Side-chain replacements in a nanobody directed at a halobacterial DUF952 domain-containing protein

Target, a DUF952 domain-containing protein from Halobacteria: MAYIAHILAPADWETFEQTEEYRPASLDEQGFVHCSKLGQIVVVADVAHAHRDEWVLLLLDESRLEAPVRYETNEDGGSSFPHVYGPLTLDAVVDSFDFERDQTGFRLPEGLLNYESVR

Starting nanobody, numbered sequentially along the chain: EVQLQASGGGLVQAGGSLRLSCAASGSNPRLFVTAWYRQSPGKERELVAKSYLGRPTYADSVKGRFTISNDAAKNTVDLQMNSLKPEDTAVYYCNADATSYSGGRFIEEDVWGQGTQVTVSS

Computed backbone of the complex, before any changes:
């Protein structure tokens, strides 16, 4: 069982919770939703999300996604990232966390520590 | 390129304590899944302690005596070793999954530090 993650604005999470479906601009523009493996989250946030201090981190169960997930690299190479080729649905969301940047950068939410060996 | 540097080894009498430290450098890395291994002469390298999502696990031989801890702000993983025994004599290696961003790309690596010798005299 694999967990993947997505970072989004709090307002987008509120909408996602209400509509039970999430269609970010990347889905229309590129055909997929950008996600990260758990070990990639903080570096992705430091690189791409540092323009704001407050985000939401979604923890997703890959097996609950009906849309195809492809692990793909950028044109410049490097590591592959999970791309979800379709909207996210609420039933794939295992948990959500406040995800905030301070002067030392982003850190994984302590709430992830509450995920026990239940898996 | 991410590098791990292990330090803190040395000679200590049985019953004593040591604290090993492992620091990451190069490309401003973030560490994920961190561990300490050890290797005695003539034996295979064995897992001593591992930290995943802040949850530690330990080899049976060190439970209650060793504690793994992480400092994300300093990019370090430490191993506090208490009540040391001659059987703990080994070269200790730190290991981590590291992610960095360099040259316009994200790089993930399984990184190993150079060993640090721990010798426990009776």
């Amino acid at each position: 069982m694999a967990y993947i993650a997505h970072i989004l604005a709090p307002a987008d999470w509120e909408t996602f919770e209400q509509t039970e479906e999430y269609r970010p601009a990347s889905l229309d523009e590129q055909g997929f939703v950008h996600c990260s493996k758990l070990g990639q989250i903080v570096v992705v946030a430091d690189v791409a999300h540092a323009h704001r201090d407050e985000w939401v981190l979604l923890l997703l169960d890959e097996s609950r996604l009906e849309a195809p997930v492809r692990y793909e690299t950028n044109e410049d190479g490097g590591s592959s990232f999970p791309h979800v080729y379709g909207p996210l649905t609420l039933d794939a969301v295992v948990d959500s966390f406040d995800f905030e940047r301070d002067q030392t950068g982003f850190r994984l939410p302590e709430g992830l520590l509450n995920y026990e060996s239940v898996r | 390129e991410v590098q791990l540097q292990a330090s803190g080894g040395g000679l200590v009498q049985a019953g004593g304590s040591l604290r090993l430290s492992c620091a990451a450098s190069g490309s401003n890395p973030r560490l994920f899944v961190t561990a300490w291994y050890r290797q005695s002469p003539g034996k295979e390298r064995e897992l001593v302690a591992k930290s995943y999502l802040g949850r530690p696990t330990y080899a049976d031989s060190v439970k209650g005596r060793f504690t793994i801890s992480n400092d994300a702000a300093k990019n370090t993983v430490d191993l506090q070793m208490n009540s040391l025994k001659p059987e703990d004599t080994a070269v200790y290696y730190c290991n981590a999954d590291a992610t960095s961003y360099s040259g316009g790309r994200f790089i993930e690596e399984d990184v190993w530090g150079q060993g640090t010798q721990v010798t426990v005299s009776s």

All structures and changes in binding are computed from predicted interfaces, and none is measured.

1. The mutant combining Phe32→Ile, Ser100→Asp and Tyr101→His is predicted to bind far more weakly than the starting design, the initial running best. In that design, Phe32 of CDR1 rests on the target's Leu38, Gly39 and Leu108, while in CDR3 Ser100 grazes its Val43 and Tyr101 covers its Val47. The mutant cannot be placed reliably, perhaps because it trades aromatic surface for polarity beside nonpolar residues.

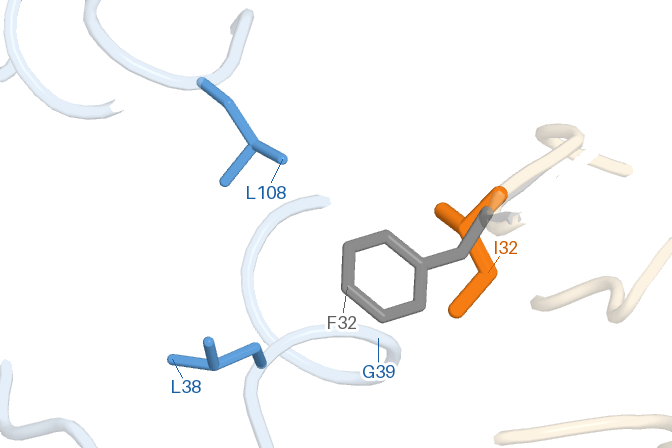
Phe32→Ile on the earlier pose near target Leu38, Gly39 and Leu108, with the old side chain gray, the new orange and the target blue. Each close-up shows one of several predicted models, with close polar atoms joined by dashes; a bond that most other predictions lack is treated as absent in the text.

2. For Arg30→Tyr in CDR1, the prediction is an improvement on the running best. Tyrosine keeps arginine's contacts with the target's Val42 and Val43 but gives up the salt bridge to its Asp46. A ring may suit these helical valines better than a flexible, charged chain, and the binder's Tyr52 also gains a hydrogen bond to the backbone of target Ser117. Tyr30 is carried forward.

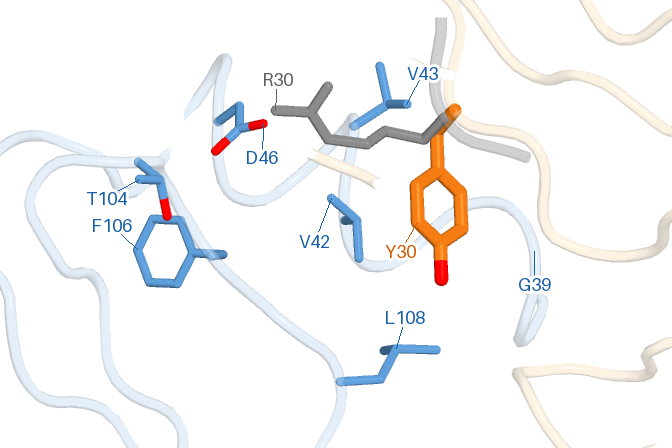
Arg30→Tyr with target Val42, Val43 and Asp46.

3. If Leu53→His, Gly104→Gln and Phe106→Leu are tested together, they should come out far behind the running best. No dependable pose emerges. The binder's Leu53 and Gly104 make little contact, whereas Phe106 in CDR3 lies against the target's Val43, Val44, Val47 and Phe81 and pairs its backbone with target Ser79. Losing that ring is a plausible cause, though it is not isolated here.

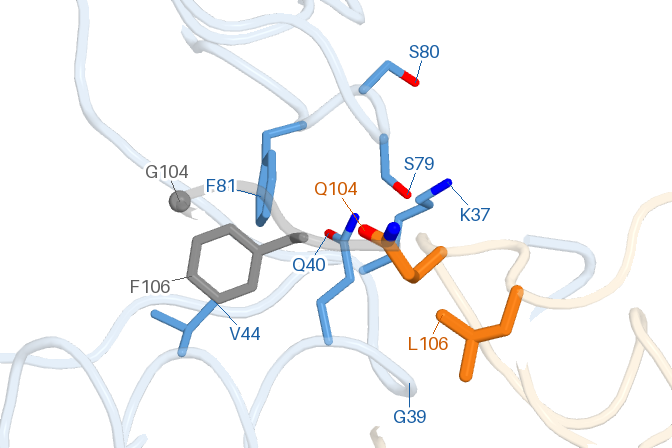
Phe106→Leu and Gly104→Gln on the earlier pose, with target Val44, Ser79 and Phe81.

4. The Phe106→His change is predicted to hurt binding severely. Histidine reaches the same target valines and Phe81, but one hydrogen bond to target Ser79 disappears, as does that from the binder's Arg105 to the backbone of target Asp76. A smaller, polar ring is probably a poor match for this hydrophobic patch even when it fits.

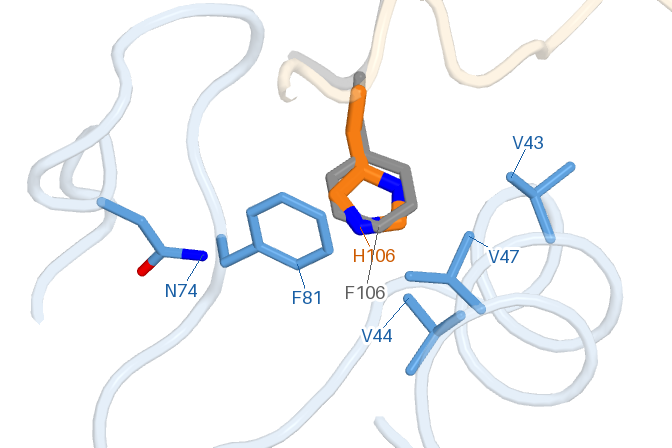
Phe106→His with target Val43, Val44, Val47 and Phe81.

5. The mutant with Tyr30→Arg, Tyr101→Asn and Ile107→Arg is expected to bind more weakly than the running best. Arg30 recovers the salt bridge to target Asp46, Asn101 still meets target Val47, and Arg107, like the isoleucine, only brushes target Ser79. Undoing the gain of mutant 2 may account for part of the decline.

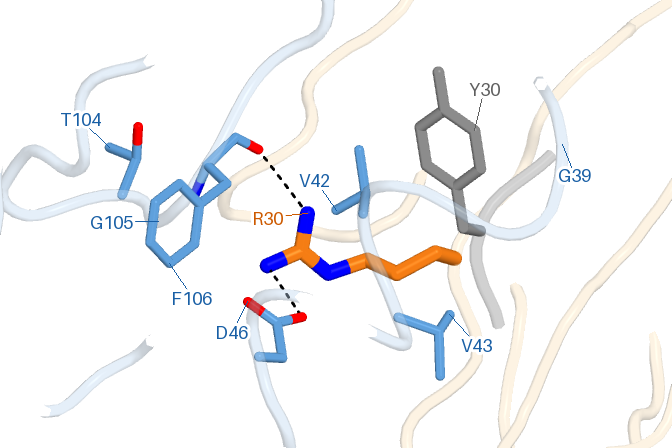
Tyr30→Arg with target Val42, Val43 and Asp46.

6. For Tyr30→Gln, Gly54→Phe and Phe106→Met, the prediction is a large regression from the running best. Gln30 keeps the target's Val42 but loses its Val43. Met106 adds contact with target Gln40 but no longer reaches Val47. Phe54 in CDR2 finds the target's Leu108 and Glu110, which apparently cannot offset the removal of two rings from the valines.

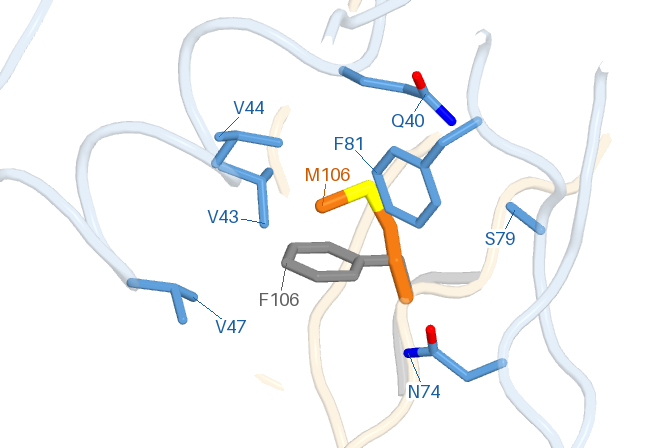
Phe106→Met with target Gln40, Val43, Val47 and Phe81.

7. If Phe32→Ser, Asp97→Phe and Phe106→Tyr are tested together, they should come out ahead of the running best. Tyr106 preserves all of phenylalanine's contacts, so the patch evidently tolerates a hydroxyl on a six-membered ring. Ser32 nearly withdraws from target Gly39, which the binder's Tyr30 now meets, and position 97 in CDR3 has no lasting contact before or after. The contacts do not reveal the source of the gain, and all three replacements are kept.

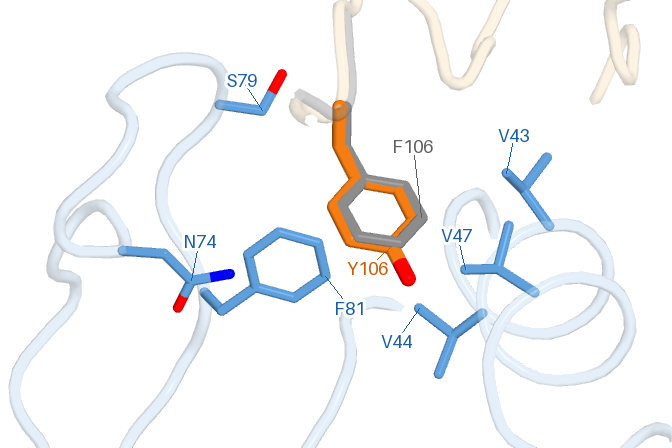
Phe106→Tyr with target Val43, Val44, Val47 and Phe81.

8. The Tyr106→Asn change is predicted to hurt binding greatly. The mutant has no reliable pose. Asparagine could in principle make the same backbone bonds to target Ser79, so the likely deficit is its short, polar side chain, which cannot cover the target's valines and Phe81.

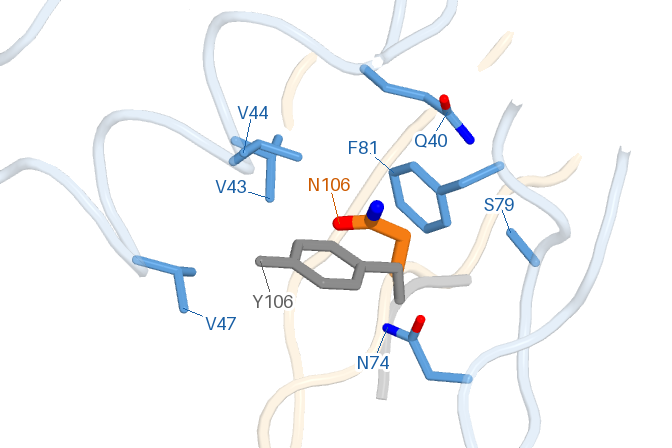
Tyr106→Asn on the earlier pose, with target Val43, Val44, Val47 and Phe81.

9. The mutant with Pro29→Leu, Ser32→Glu and Thr99→Asn is predicted to bind more strongly than the running best. In CDR1, Leu29 lightly touches target Val43, where proline had no steady partner, and Glu32 settles on target Gly39. Asn99 in CDR3 keeps threonine's hydrogen bond to the Gly39 backbone and shifts its packing from Val43 to that glycine. The binder's Tyr30 also reaches target Leu108, and its framework Ala73 meets target Thr104. A closer fit around Gly39 may contribute, but credit cannot be divided, and all three are carried forward.

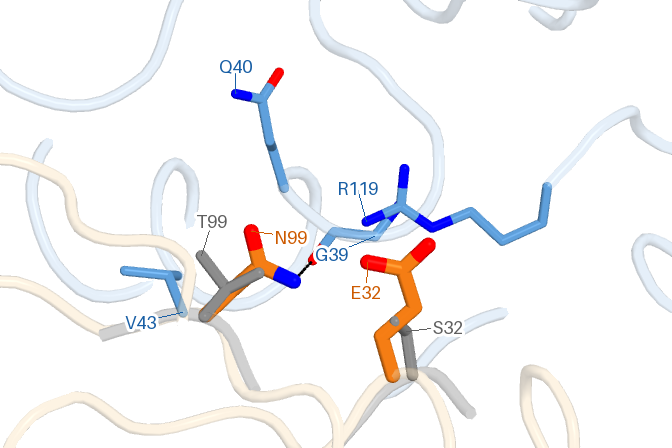
Thr99→Asn and Ser32→Glu with target Gly39, Gln40 and Val43.

10. For Asn28→Met, Tyr52→Ser and Asn99→Trp, the prediction is a regression from the running best. Met28 in CDR1 loosens asparagine's contact with target Val47, and Ser52 in CDR2 gives up most of tyrosine's packing on the target's Ser117 and Arg119. Trp99 retains the hydrogen bond to target Gly39 and extends to Gln40. Either the lost packing or the added bulk could be responsible.

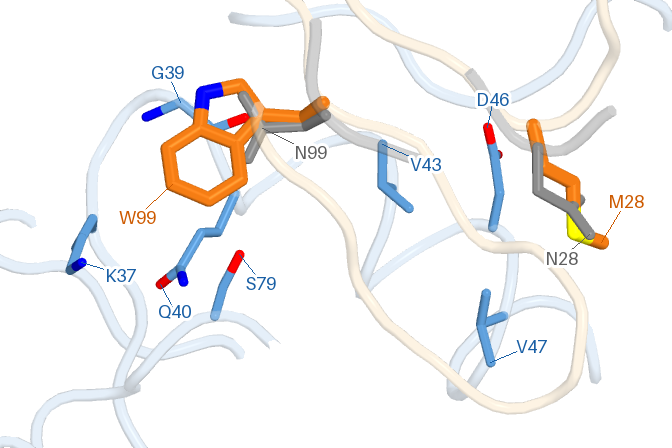
Asn99→Trp and Asn28→Met with target Gly39, Gln40 and Val47.

11. If Asn99→Tyr is tested, it should come out far behind the running best. Tyrosine touches the target's Gly39 and Gln40 but loses the backbone hydrogen bond, and the binder's Leu53 leaves target Leu38 and Leu108. Taken with the tryptophan mutant, this suggests that a large ring here disturbs the fit against the helix.

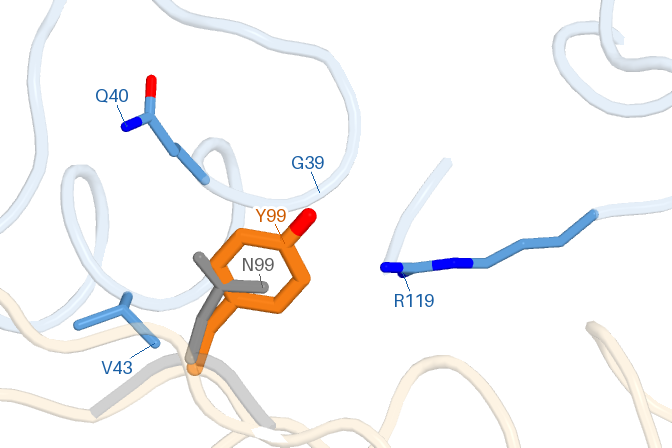
Asn99→Tyr with target Gly39 and Gln40.

12. Together, Tyr30→Phe, Glu32→Tyr and Tyr52→Phe are predicted to hurt binding severely. The model finds no trustworthy pose. Two replacements merely remove hydroxyls, from rings lying on the target's Gly39, Val42 and Leu108 and on its Ser117 and Arg119. The third adds bulk beside Gly39, yet the starting design accommodates phenylalanine there, so the contacts leave the loss unexplained.

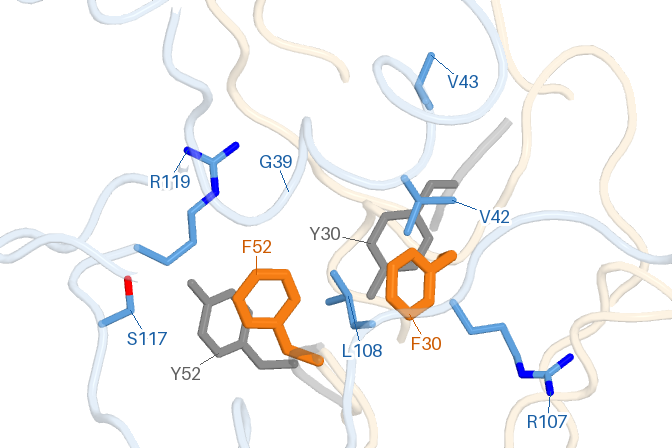
Tyr30→Phe and Tyr52→Phe on the earlier pose, with target Val42, Leu108, Ser117 and Arg119.

13. The mutant with Glu32→Asn, Gly54→Phe and Glu108→His is expected to bind far more weakly than the running best. Its placement is uncertain. The binder's Glu108 in CDR3 forms a salt bridge with target Lys37, which a mostly neutral histidine is unlikely to sustain. Shortening residue 32 beside target Gly39, or enlarging Gly54 near target Leu113, may also matter.

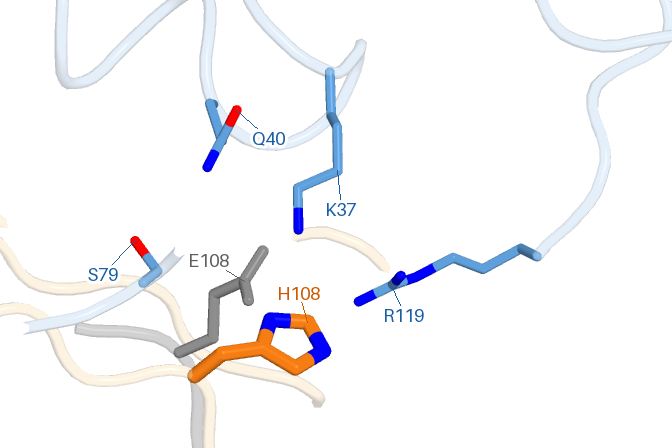
Glu108→His on the earlier pose, with target Lys37, Gln40 and Ser79.

14. For Tyr30→Lys, Asn99→Thr and Tyr106→Phe, the prediction is a steep regression from the running best. No convincing pose is obtained. Thr99 and Phe106 both serve in earlier running bests, so suspicion falls on Lys30, which replaces a ring with a charged chain beside the target's Val42 and Leu108. The combination itself could also be at fault.

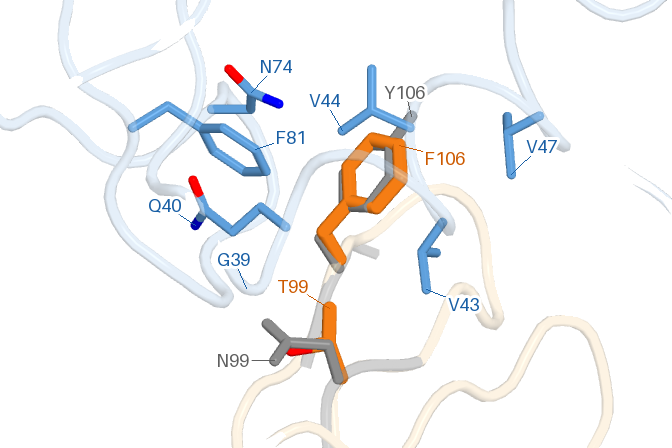
Tyr106→Phe and Asn99→Thr with target Gly39, Val43, Val47 and Phe81.

15. If Val33→Ile, Tyr52→Trp and Ile107→Val are tested together, they should come out about level with the running best. Position 33 stays clear of the target, Trp52 keeps target Ser117 but loses Arg119, and Val107 gains a backbone hydrogen bond to target Ser79. These conservative replacements may be individually mild or may cancel, and none is retained.

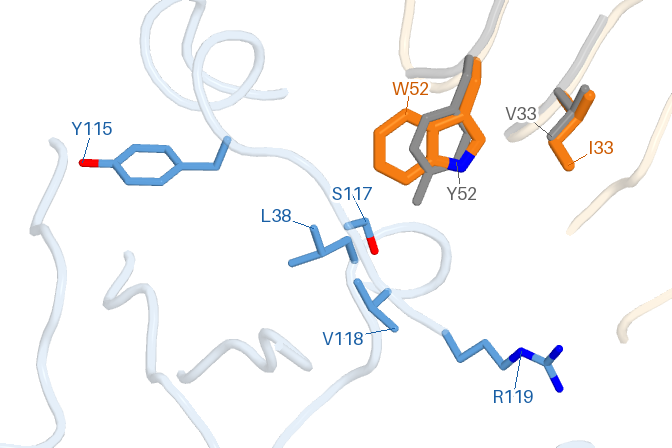
Tyr52→Trp and Val33→Ile with target Ser117 and Arg119.

16. The Tyr101→Gly change is predicted to hurt binding badly. The binder can no longer be positioned with confidence. Glycine removes the side chain that covers target Val47 and probably makes CDR3 more flexible, so both packing and loop shape may suffer.

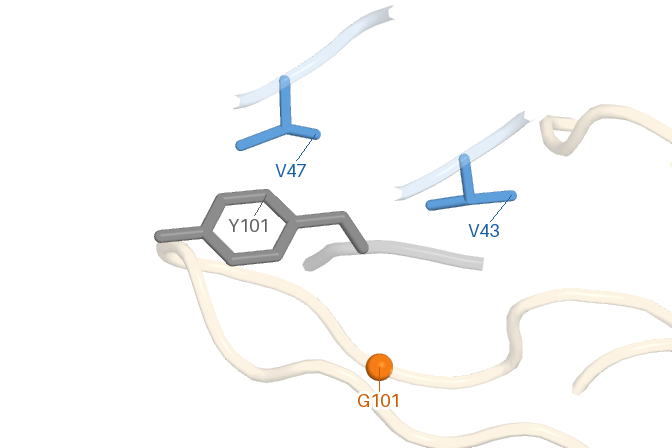
Tyr101→Gly on the earlier pose, with target Val43 and Val47.

17. The mutant with Val33→Asp, Arg105→Asn and Tyr106→Gln is predicted to bind far more weakly than the running best. It lacks a credible pose. The binder's Val33 has no steady target contact, but Arg105 lies on the target's Asp76 and Gly77, and Tyr106 on its hydrophobic patch. Given mutant 8, an amide at 106 may be enough to explain the loss.

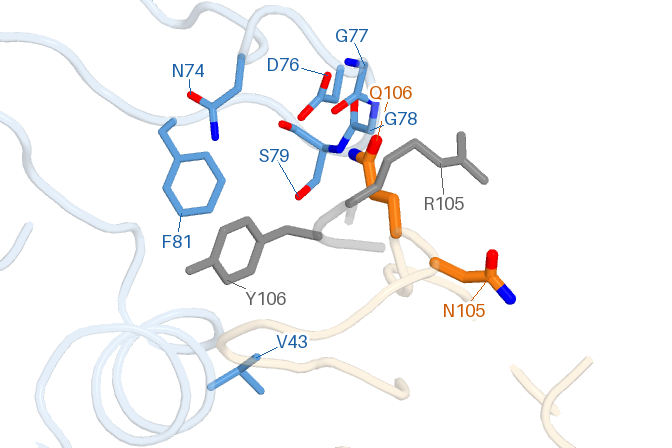
Tyr106→Gln and Arg105→Asn on the earlier pose, with target Asp76, Gly77, Val43 and Phe81.

The best design overall is mutant 9, which differs from the start by Pro29→Leu, Arg30→Tyr, Phe32→Glu, Asp97→Phe, Thr99→Asn and Phe106→Tyr. It has a confidently modelled interface and is predicted to bind far better than the starting nanobody.

Final sequence: EVQLQASGGGLVQAGGSLRLSCAASGSNLYLEVTAWYRQSPGKERELVAKSYLGRPTYADSVKGRFTISNDAAKNTVDLQMNSLKPEDTAVYYCNAFANSYSGGRYIEEDVWGQGTQVTVSS

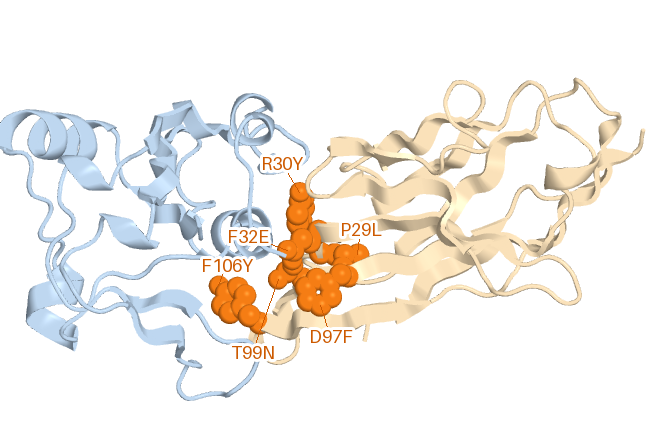
The final complex, with the target pale blue, the binder pale orange and side chains that differ from the start as orange spheres.

The predictions favor a binder that covers the target's valine-rich helix with aromatic rings. Binder position 106 needs tyrosine or phenylalanine against target Val43, Val44, Val47 and Phe81, with its backbone paired to Ser79. Tyrosine is preferred at binder position 30, beside target Val42 and Leu108, even at the cost of a salt bridge, and at 101, over target Val47. Binder position 99 suits a compact residue, asparagine or threonine, that bonds to the backbone of target Gly39. With less direct evidence, the predictions also support keeping the binder's Glu108 opposite target Lys37, its Arg105 by target Asp76 and an aromatic residue at 52 against target Ser117. They argue against histidine or amides at 106, large rings at 99 and glycine at 101.